# Designing a minibinder against the copper-sensing repressor CsoR

The target was CsoR, a copper-sensing transcriptional repressor from Bacilli.

Target sequence: MEKHNEHKTLNHKSSKEKDQITNRLKRIEGQVRGIQNMVENDRYCVDILVQISAVQAAMKNVALHLLEDHAHHCVADAIKSGDGEQAISELLDVFKKFTKS

Starting binder: PSRKDILEEQALEELIIMIRNHRQIAELYANGDDADTPRRIAENERLADEAEARFAEIMRQIAELNQ

Modelled complex:
């Protein structure tokens, strides 16, 4: 008999928070399908690039939403364990990756 | 809680403010569609800049505790 380890969740997400993230990703999925159709229909490349730019901004929004949720829940718990300085450093490093593009 | 613990909590609060305002800026670039969009972007940028300044000062104070 094979056993699948349920791995420990590293995120403290409610069902509502998960729905918010997945709904945003579903919208992005539709936007990507729209870009695919524009390419298939030989639409002007600048119009396609504008849509790609909108997708990039939407993905950044998802990333920062996840980072905010992570910061709010997991880092606060890490401070209780005495790792506040490390949590600050890790958060800042990730934050910079999503605000420098 | 120690002085360092208090400062670290405050620094994390400022980071959360920075993240939240940049998330809203990304939302406004992705979906903003009215005459107020530029003003809302600028307001979120201001709030993020103010939080960054407070964060930098808190980190300076933490560094002084380590000396």
């Amino acid at each position: 008999m094979e056993k699948h380890n349920e791995h420990k969740t590293l995120n403290h997400k409610s069902s509502k928070e998960k729905d918010q993230i997945t709904n945003r990703l579903k919208r992005i999925e539709g936007q990507v399908r729209g870009i695919q159709n524009m390419v298939e229909n030989d639409r002007y490349c600048v119009d396609i690039l504008v849509q790609i730019s909108a997708v990039q901004a939407a993905m950044k929004n998802v990333a920062l939403h996840l980072l905010e949720d992570h910061a709010h829940h997991c880092v606060a718990d890490a401070i209780k364990s005495g790792d506040g300085e490390q949590a600050i450093s890790e958060l800042l490093d990730v934050f910079k990756k999503f605000t420098k593009s | 809680p120690s002085r360092k613990d208090i400062l670290e909590e405050q620094a994390l609060e400022e980071l959360i403010i920075m993240i939240r305002n940049h998330r809203q800026i990304a939302e406004l670039y992705a979906n903003g569609d009215d005459a107020d969009t530029p003003r809302r972007i600028a307001e979120n940028e201001r709030l993020a800049d103010e939080a960054e300044a407070r964060f930098a000062e808190i980190m300076r104070q933490i560094a002084e505790l380590n000396q």

All structures and binding effects described here came from computational prediction rather than measurement.

## Along the binder's first helix

The first trial changed the binder's alanine 30 to isoleucine. The alanine had rested against the target's Ala57 and Ala58. This variant was predicted to engage the target less strongly than the starting design, which remained the template. Isoleucine kept those neighbors and reached Asn61, but its branched side chain may have been too bulky for so close an approach.

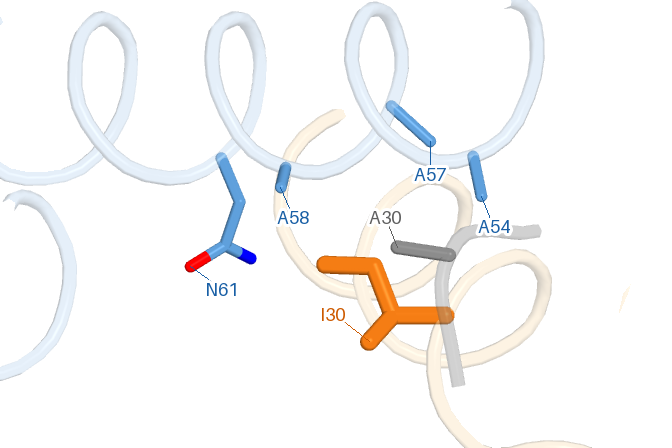
Alanine 30 to isoleucine near Ala57, Ala58 and Asn61, with the old side chain gray, the new one orange and target residues blue. These views use one predicted model apiece and draw its polar contacts as dashes; the text goes by what most predictions agree on, which may be fewer bonds.

Next came histidine 22 to leucine, where the histidine had touched the target's Phe95 and Thr99. The model estimated that this greatly diminished binding. Leucine kept Phe95 but traded Thr99 for Leu64, and the binder's Leu15 lost the target's Ile88. A polar side chain probably suited the threonine better.

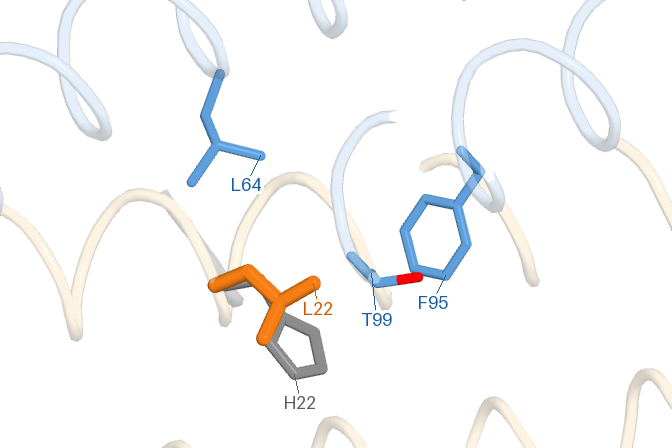
Histidine 22 to leucine beside the target's Leu64, Phe95 and Thr99.

Alanine 11 to isoleucine enlarged a residue that lay against the target's Ile88. For predicted binding, it was highly detrimental. Isoleucine still touched Ile88, but the binder's Leu15, Phe55 and Met59 all lost that contact, suggesting that the extra bulk wedged them away.

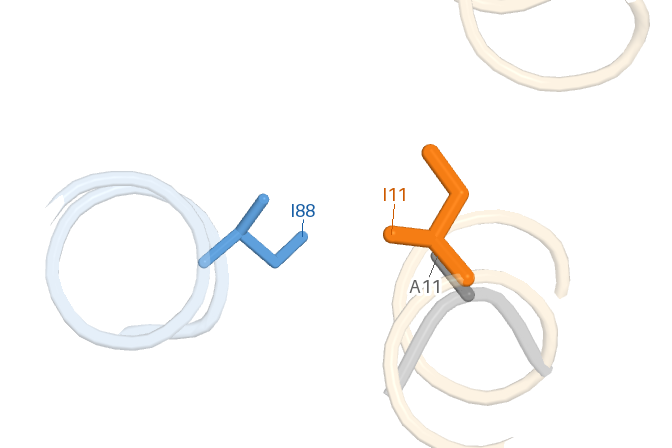
Alanine 11 to isoleucine beside the target's Ile88.

Arginine 23 to serine replaced a side chain that packed against the target's Leu64 and His65 and formed a salt bridge with Glu68. This binder was predicted to outbind the template and took its place. Serine gave up the bridge but kept Leu64 and hydrogen-bonded to Asn61 and His65. Farther along, the binder's Glu8 gained Ile79 and a hydrogen bond to the Glu85 backbone, while Leu12 gained Ala76; Leu12 and Leu15 left Ile88. Shedding the large arginine may have let the helix settle differently.

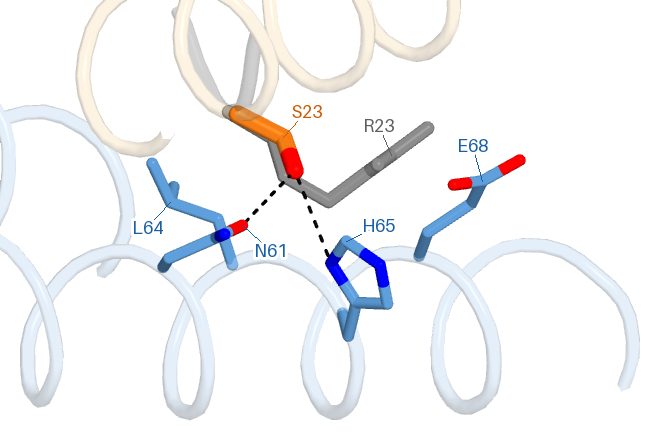
Arginine 23 to serine among the target's Asn61, Leu64, His65 and Glu68.

Histidine 22 to asparagine revisited the contact with the target's Phe95 and Thr99. The variant was expected to engage the target about as strongly as the template and was not kept. Unlike leucine, asparagine preserved both contacts, supporting the idea that polarity mattered more here than a ring.

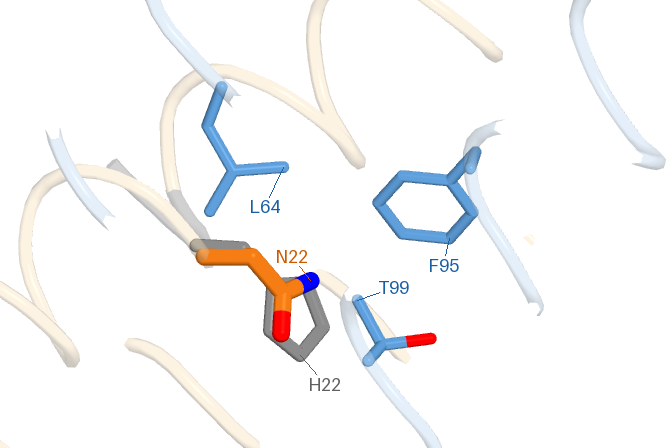
Histidine 22 to asparagine beside the target's Leu64, Phe95 and Thr99.

## The second helix and the interface edges

One trial combined methionine 18 to leucine, asparagine 31 to aspartate, phenylalanine 55 to leucine and methionine 59 to lysine. Met18 had touched the target's Phe95, and Asn31 had grazed Arg27. On the second helix, Phe55 and Met59 had covered Ile88, with Phe55 also meeting Leu92. The model estimated that the set diminished binding. Leu18 kept Phe95, Asp31 found no steady partner, and Leu55 and Lys59 touched only Leu92. Losing their hydrophobic cover over Ile88 was a plausible cost, although the binder's Ala11 picked up that contact and no mutation could be singled out.

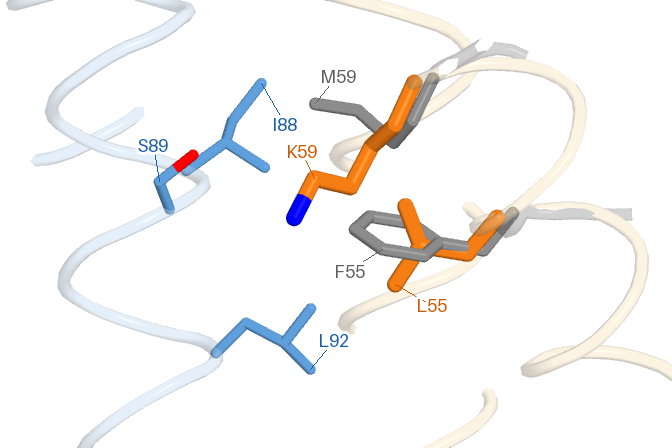
Phenylalanine 55 to leucine and methionine 59 to lysine near the target's Ile88, Ser89 and Leu92.

The next trial changed asparagine 31 to tyrosine, again at the residue that only brushed the target's Arg27. This was predicted to be beneficial, and the variant became the template. Tyrosine packed against the target's Arg27, Gln31 and Ala58 and hydrogen-bonded to Gln31. A long ring with a polar tip probably suited this partly polar surface, which asparagine had hardly reached.

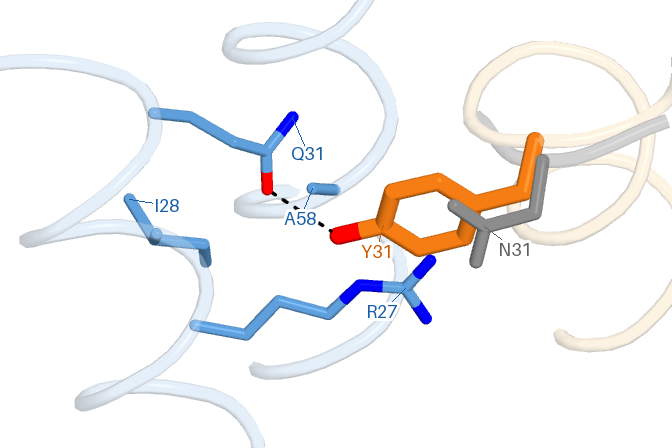
Asparagine 31 to tyrosine near the target's Arg27, Gln31 and Ala58.

Aspartate 5 to glutamine altered a residue in marginal contact with the target's Ile79. In the predictions, this binder roughly matched the template, which stayed. Glutamine only skimmed Ile79 and Lys80, probably too lightly to matter.

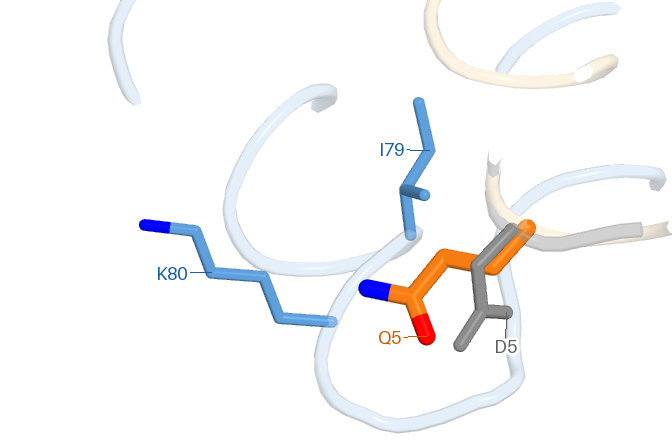
Aspartate 5 to glutamine near the target's Ile79 and Lys80.

Tyrosine 29 to arginine replaced a ring that grazed the target's Ala57. The variant was computed to engage the target about as strongly as before and was set aside. Arginine made the same faint contact, suggesting that this position contributed little.

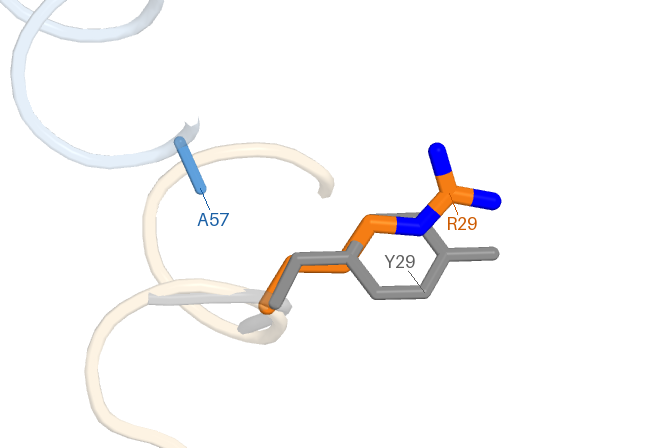
Tyrosine 29 to arginine near the target's Ala57.

## The hydrophobic middle

Isoleucine 19 to tyrosine changed a residue nestled among the target's Leu64, Leu67, Glu68, Leu91 and Phe95. The model estimated a large loss of binding. Tyrosine reached Ala71 and hydrogen-bonded to the Leu91 backbone, but stopped packing against Leu64 and Leu91. The binder's Glu9 and Leu12 also lost Ile79, though Asp5 gained it. The ring was probably too large for the pocket and displaced the helix.

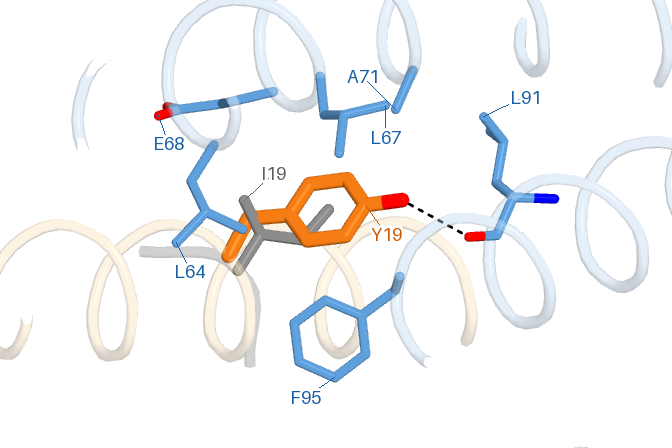
Isoleucine 19 to tyrosine among the target's Leu64, Leu67, Leu91 and Phe95.

Glutamate 9 to asparagine, methionine 18 to isoleucine, isoleucine 19 to leucine and alanine 30 to leucine were then tried together. The original residues had touched, respectively, the target's Ile79, Phe95, the pocket around Leu67, and Ala57 and Ala58. The combination was predicted to be highly detrimental. The binder could not be placed reliably, so there were no new contacts to interpret. Crowding at position 30 would fit the earlier isoleucine result, but any of the mutations could have contributed.

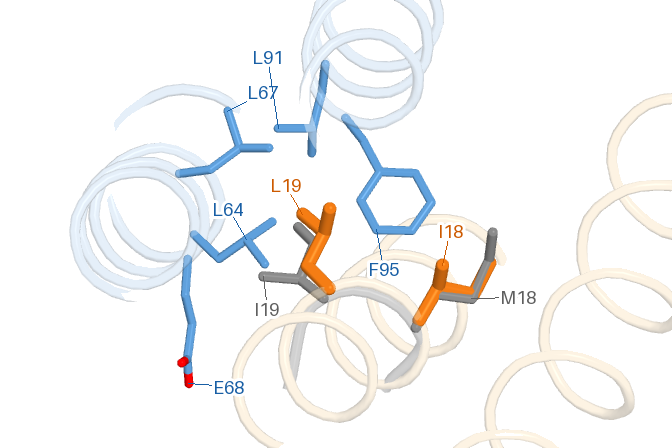
Isoleucine 19 to leucine and methionine 18 to isoleucine, laid onto the template's pose near the target's Leu67, Leu91 and Phe95.

Another set comprised leucine 12 to phenylalanine, leucine 15 to glutamate, alanine 26 to isoleucine and tyrosine 29 to leucine. Leu12 had met the target's Val75, Ala76 and Ile79, and Leu15 had met Leu91 and Leu92. Ala26 had rested on Lys60 and Asn61, while Tyr29 had skimmed Ala57. This binder was predicted to underperform the template by a wide margin, and its position on the target was uncertain. Putting glutamate's charge against leucines was a likely penalty, though it was never tested alone.

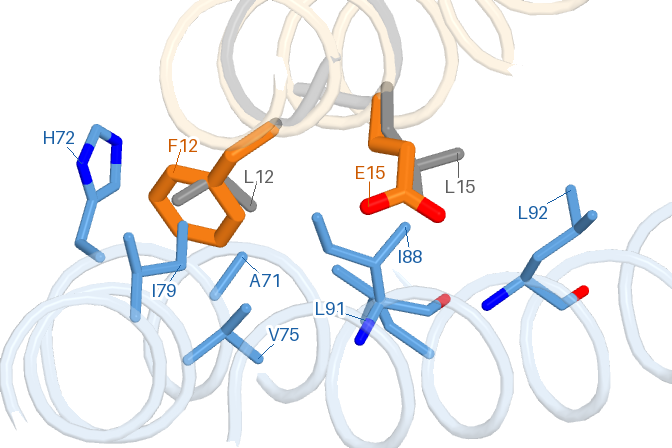
Leucine 12 to phenylalanine and leucine 15 to glutamate, laid onto the template's pose near the target's Val75, Ile79, Leu91 and Leu92.

## Around the target's Asn61, Glu68 and Phe95

The following trial joined aspartate 5 to glutamine, serine 23 to lysine, asparagine 44 to histidine and isoleucine 58 to proline. Asp5 had grazed the target's Ile79, and Ser23 had touched Leu64 and hydrogen-bonded to Asn61 and His65. The others had no steady target contact. The variant was predicted to engage the target more strongly and became the template.

Lys23 restored the salt bridge to Glu68, packed against Leu64 and His65, and hydrogen-bonded to Asn61 through its backbone. Gln5 now packed on Ile79, while His44 and Pro58 stayed out of contact. Slimmer than arginine, lysine may have supplied the charge with less crowding, but the gain could only be credited to the whole set.

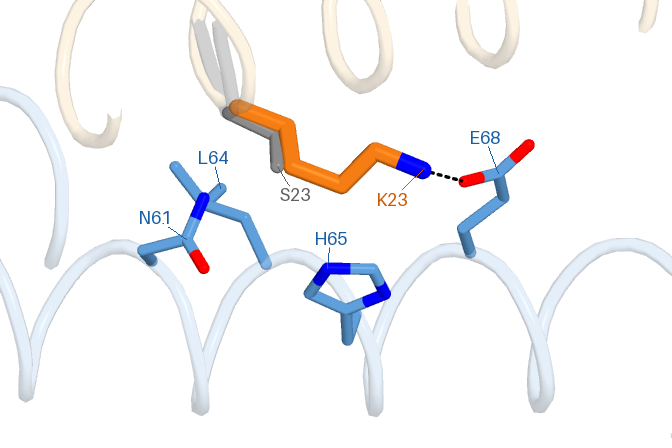
Serine 23 to lysine among the target's Asn61, Leu64, His65 and Glu68.

Methionine 18 to phenylalanine altered a contact with the target's Phe95. The model estimated that it diminished binding. The new ring met Phe95, but the binder's Ile19 lost that residue and His22 lost Thr99. The rigid ring apparently gained its place at its neighbors' expense.

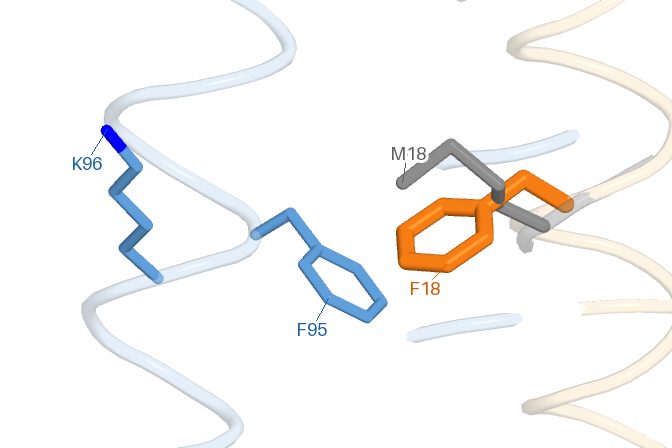
Methionine 18 to phenylalanine near the target's Phe95 and Lys96.

Alanine 26 to glutamine lengthened a residue lying against the target's Lys60 and Asn61. Its predicted effect was about neutral, so the alanine stayed. Glutamine kept the same partners, suggesting room for a flexible polar side chain but little reward.

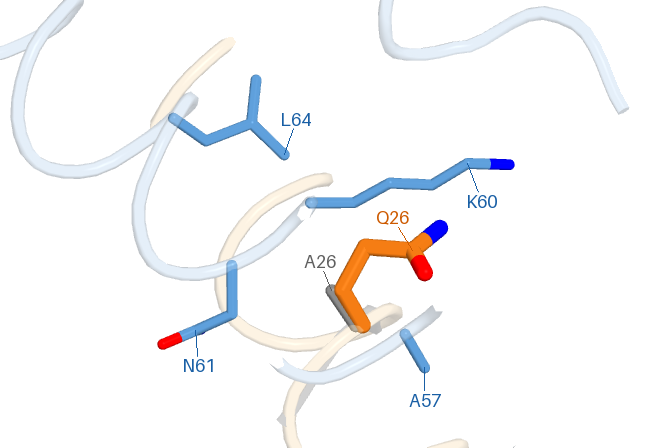
Alanine 26 to glutamine near the target's Lys60 and Asn61.

Glutamate 8 to leucine, lysine 23 to glutamate, glutamate 27 to methionine and phenylalanine 55 to isoleucine came together. Glu8 had touched the target's Ile79, Gly84 and Ile88 and hydrogen-bonded to the Glu85 backbone. Lys23 and Glu27 had formed salt bridges with Glu68 and Arg24, respectively, and Phe55 had covered Ile88 and Leu92. This binder was predicted to underperform the template. Both bridges and the Glu85 hydrogen bond disappeared, and Leu8 and Ile55 missed Ile88. Glu23 hydrogen-bonded to His65 but put a negative charge near Glu68. Any of these losses, or that repulsion, could have contributed.

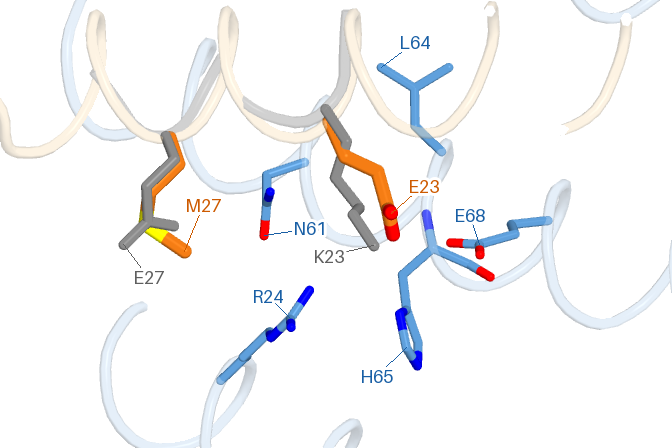
Lysine 23 to glutamate and glutamate 27 to methionine near the target's Arg24, His65 and Glu68.

## What the predictions favored

The best design carried Gln5, Lys23, Tyr31, His44 and Pro58. It had a confidently modelled interface and was predicted to bind far better than the starting design.

Final binder: PSRKQILEEQALEELIIMIRNHKQIAELYAYGDDADTPRRIAEHERLADEAEARFAEPMRQIAELNQ

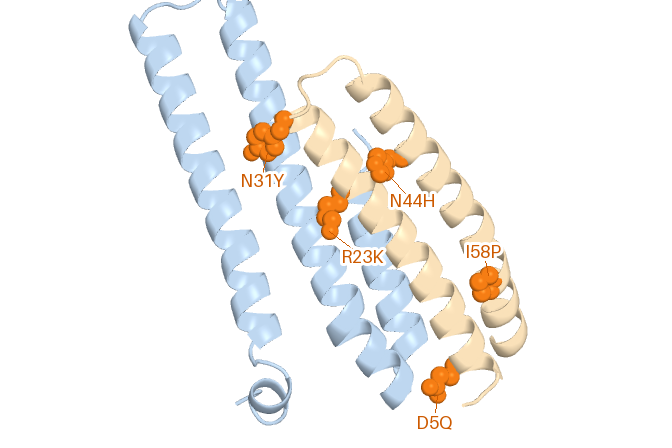
The final complex, with the target pale blue, the binder pale orange and side chains that differ from the start as orange spheres.

The predictions favored a hydrophobic stripe on the binder: Leu12 against the target's Val75 and Ile79, Leu15 against Leu91 and Leu92, Ile19 in the Leu67 pocket, and flexible Met18 on Phe95. Phe55 and Met59 covered the target's Ile88, though their value was only tested in combinations.

Around that stripe, they favored polar histidine or asparagine at binder position 22, serine or lysine at 23, and tyrosine at 31 reaching the target's Arg27 and Gln31. The best design also paired its Lys4, Arg20 and Glu27 with the target's Glu85, Glu68 and Arg24, respectively.

The changes to avoid were bulk in place of the binder's Ala11 or Ala30, aromatic rings at 18 or 19, and leucine at 22. Negative charge at 15 or 23 was suspect, on the weaker evidence of combined mutations.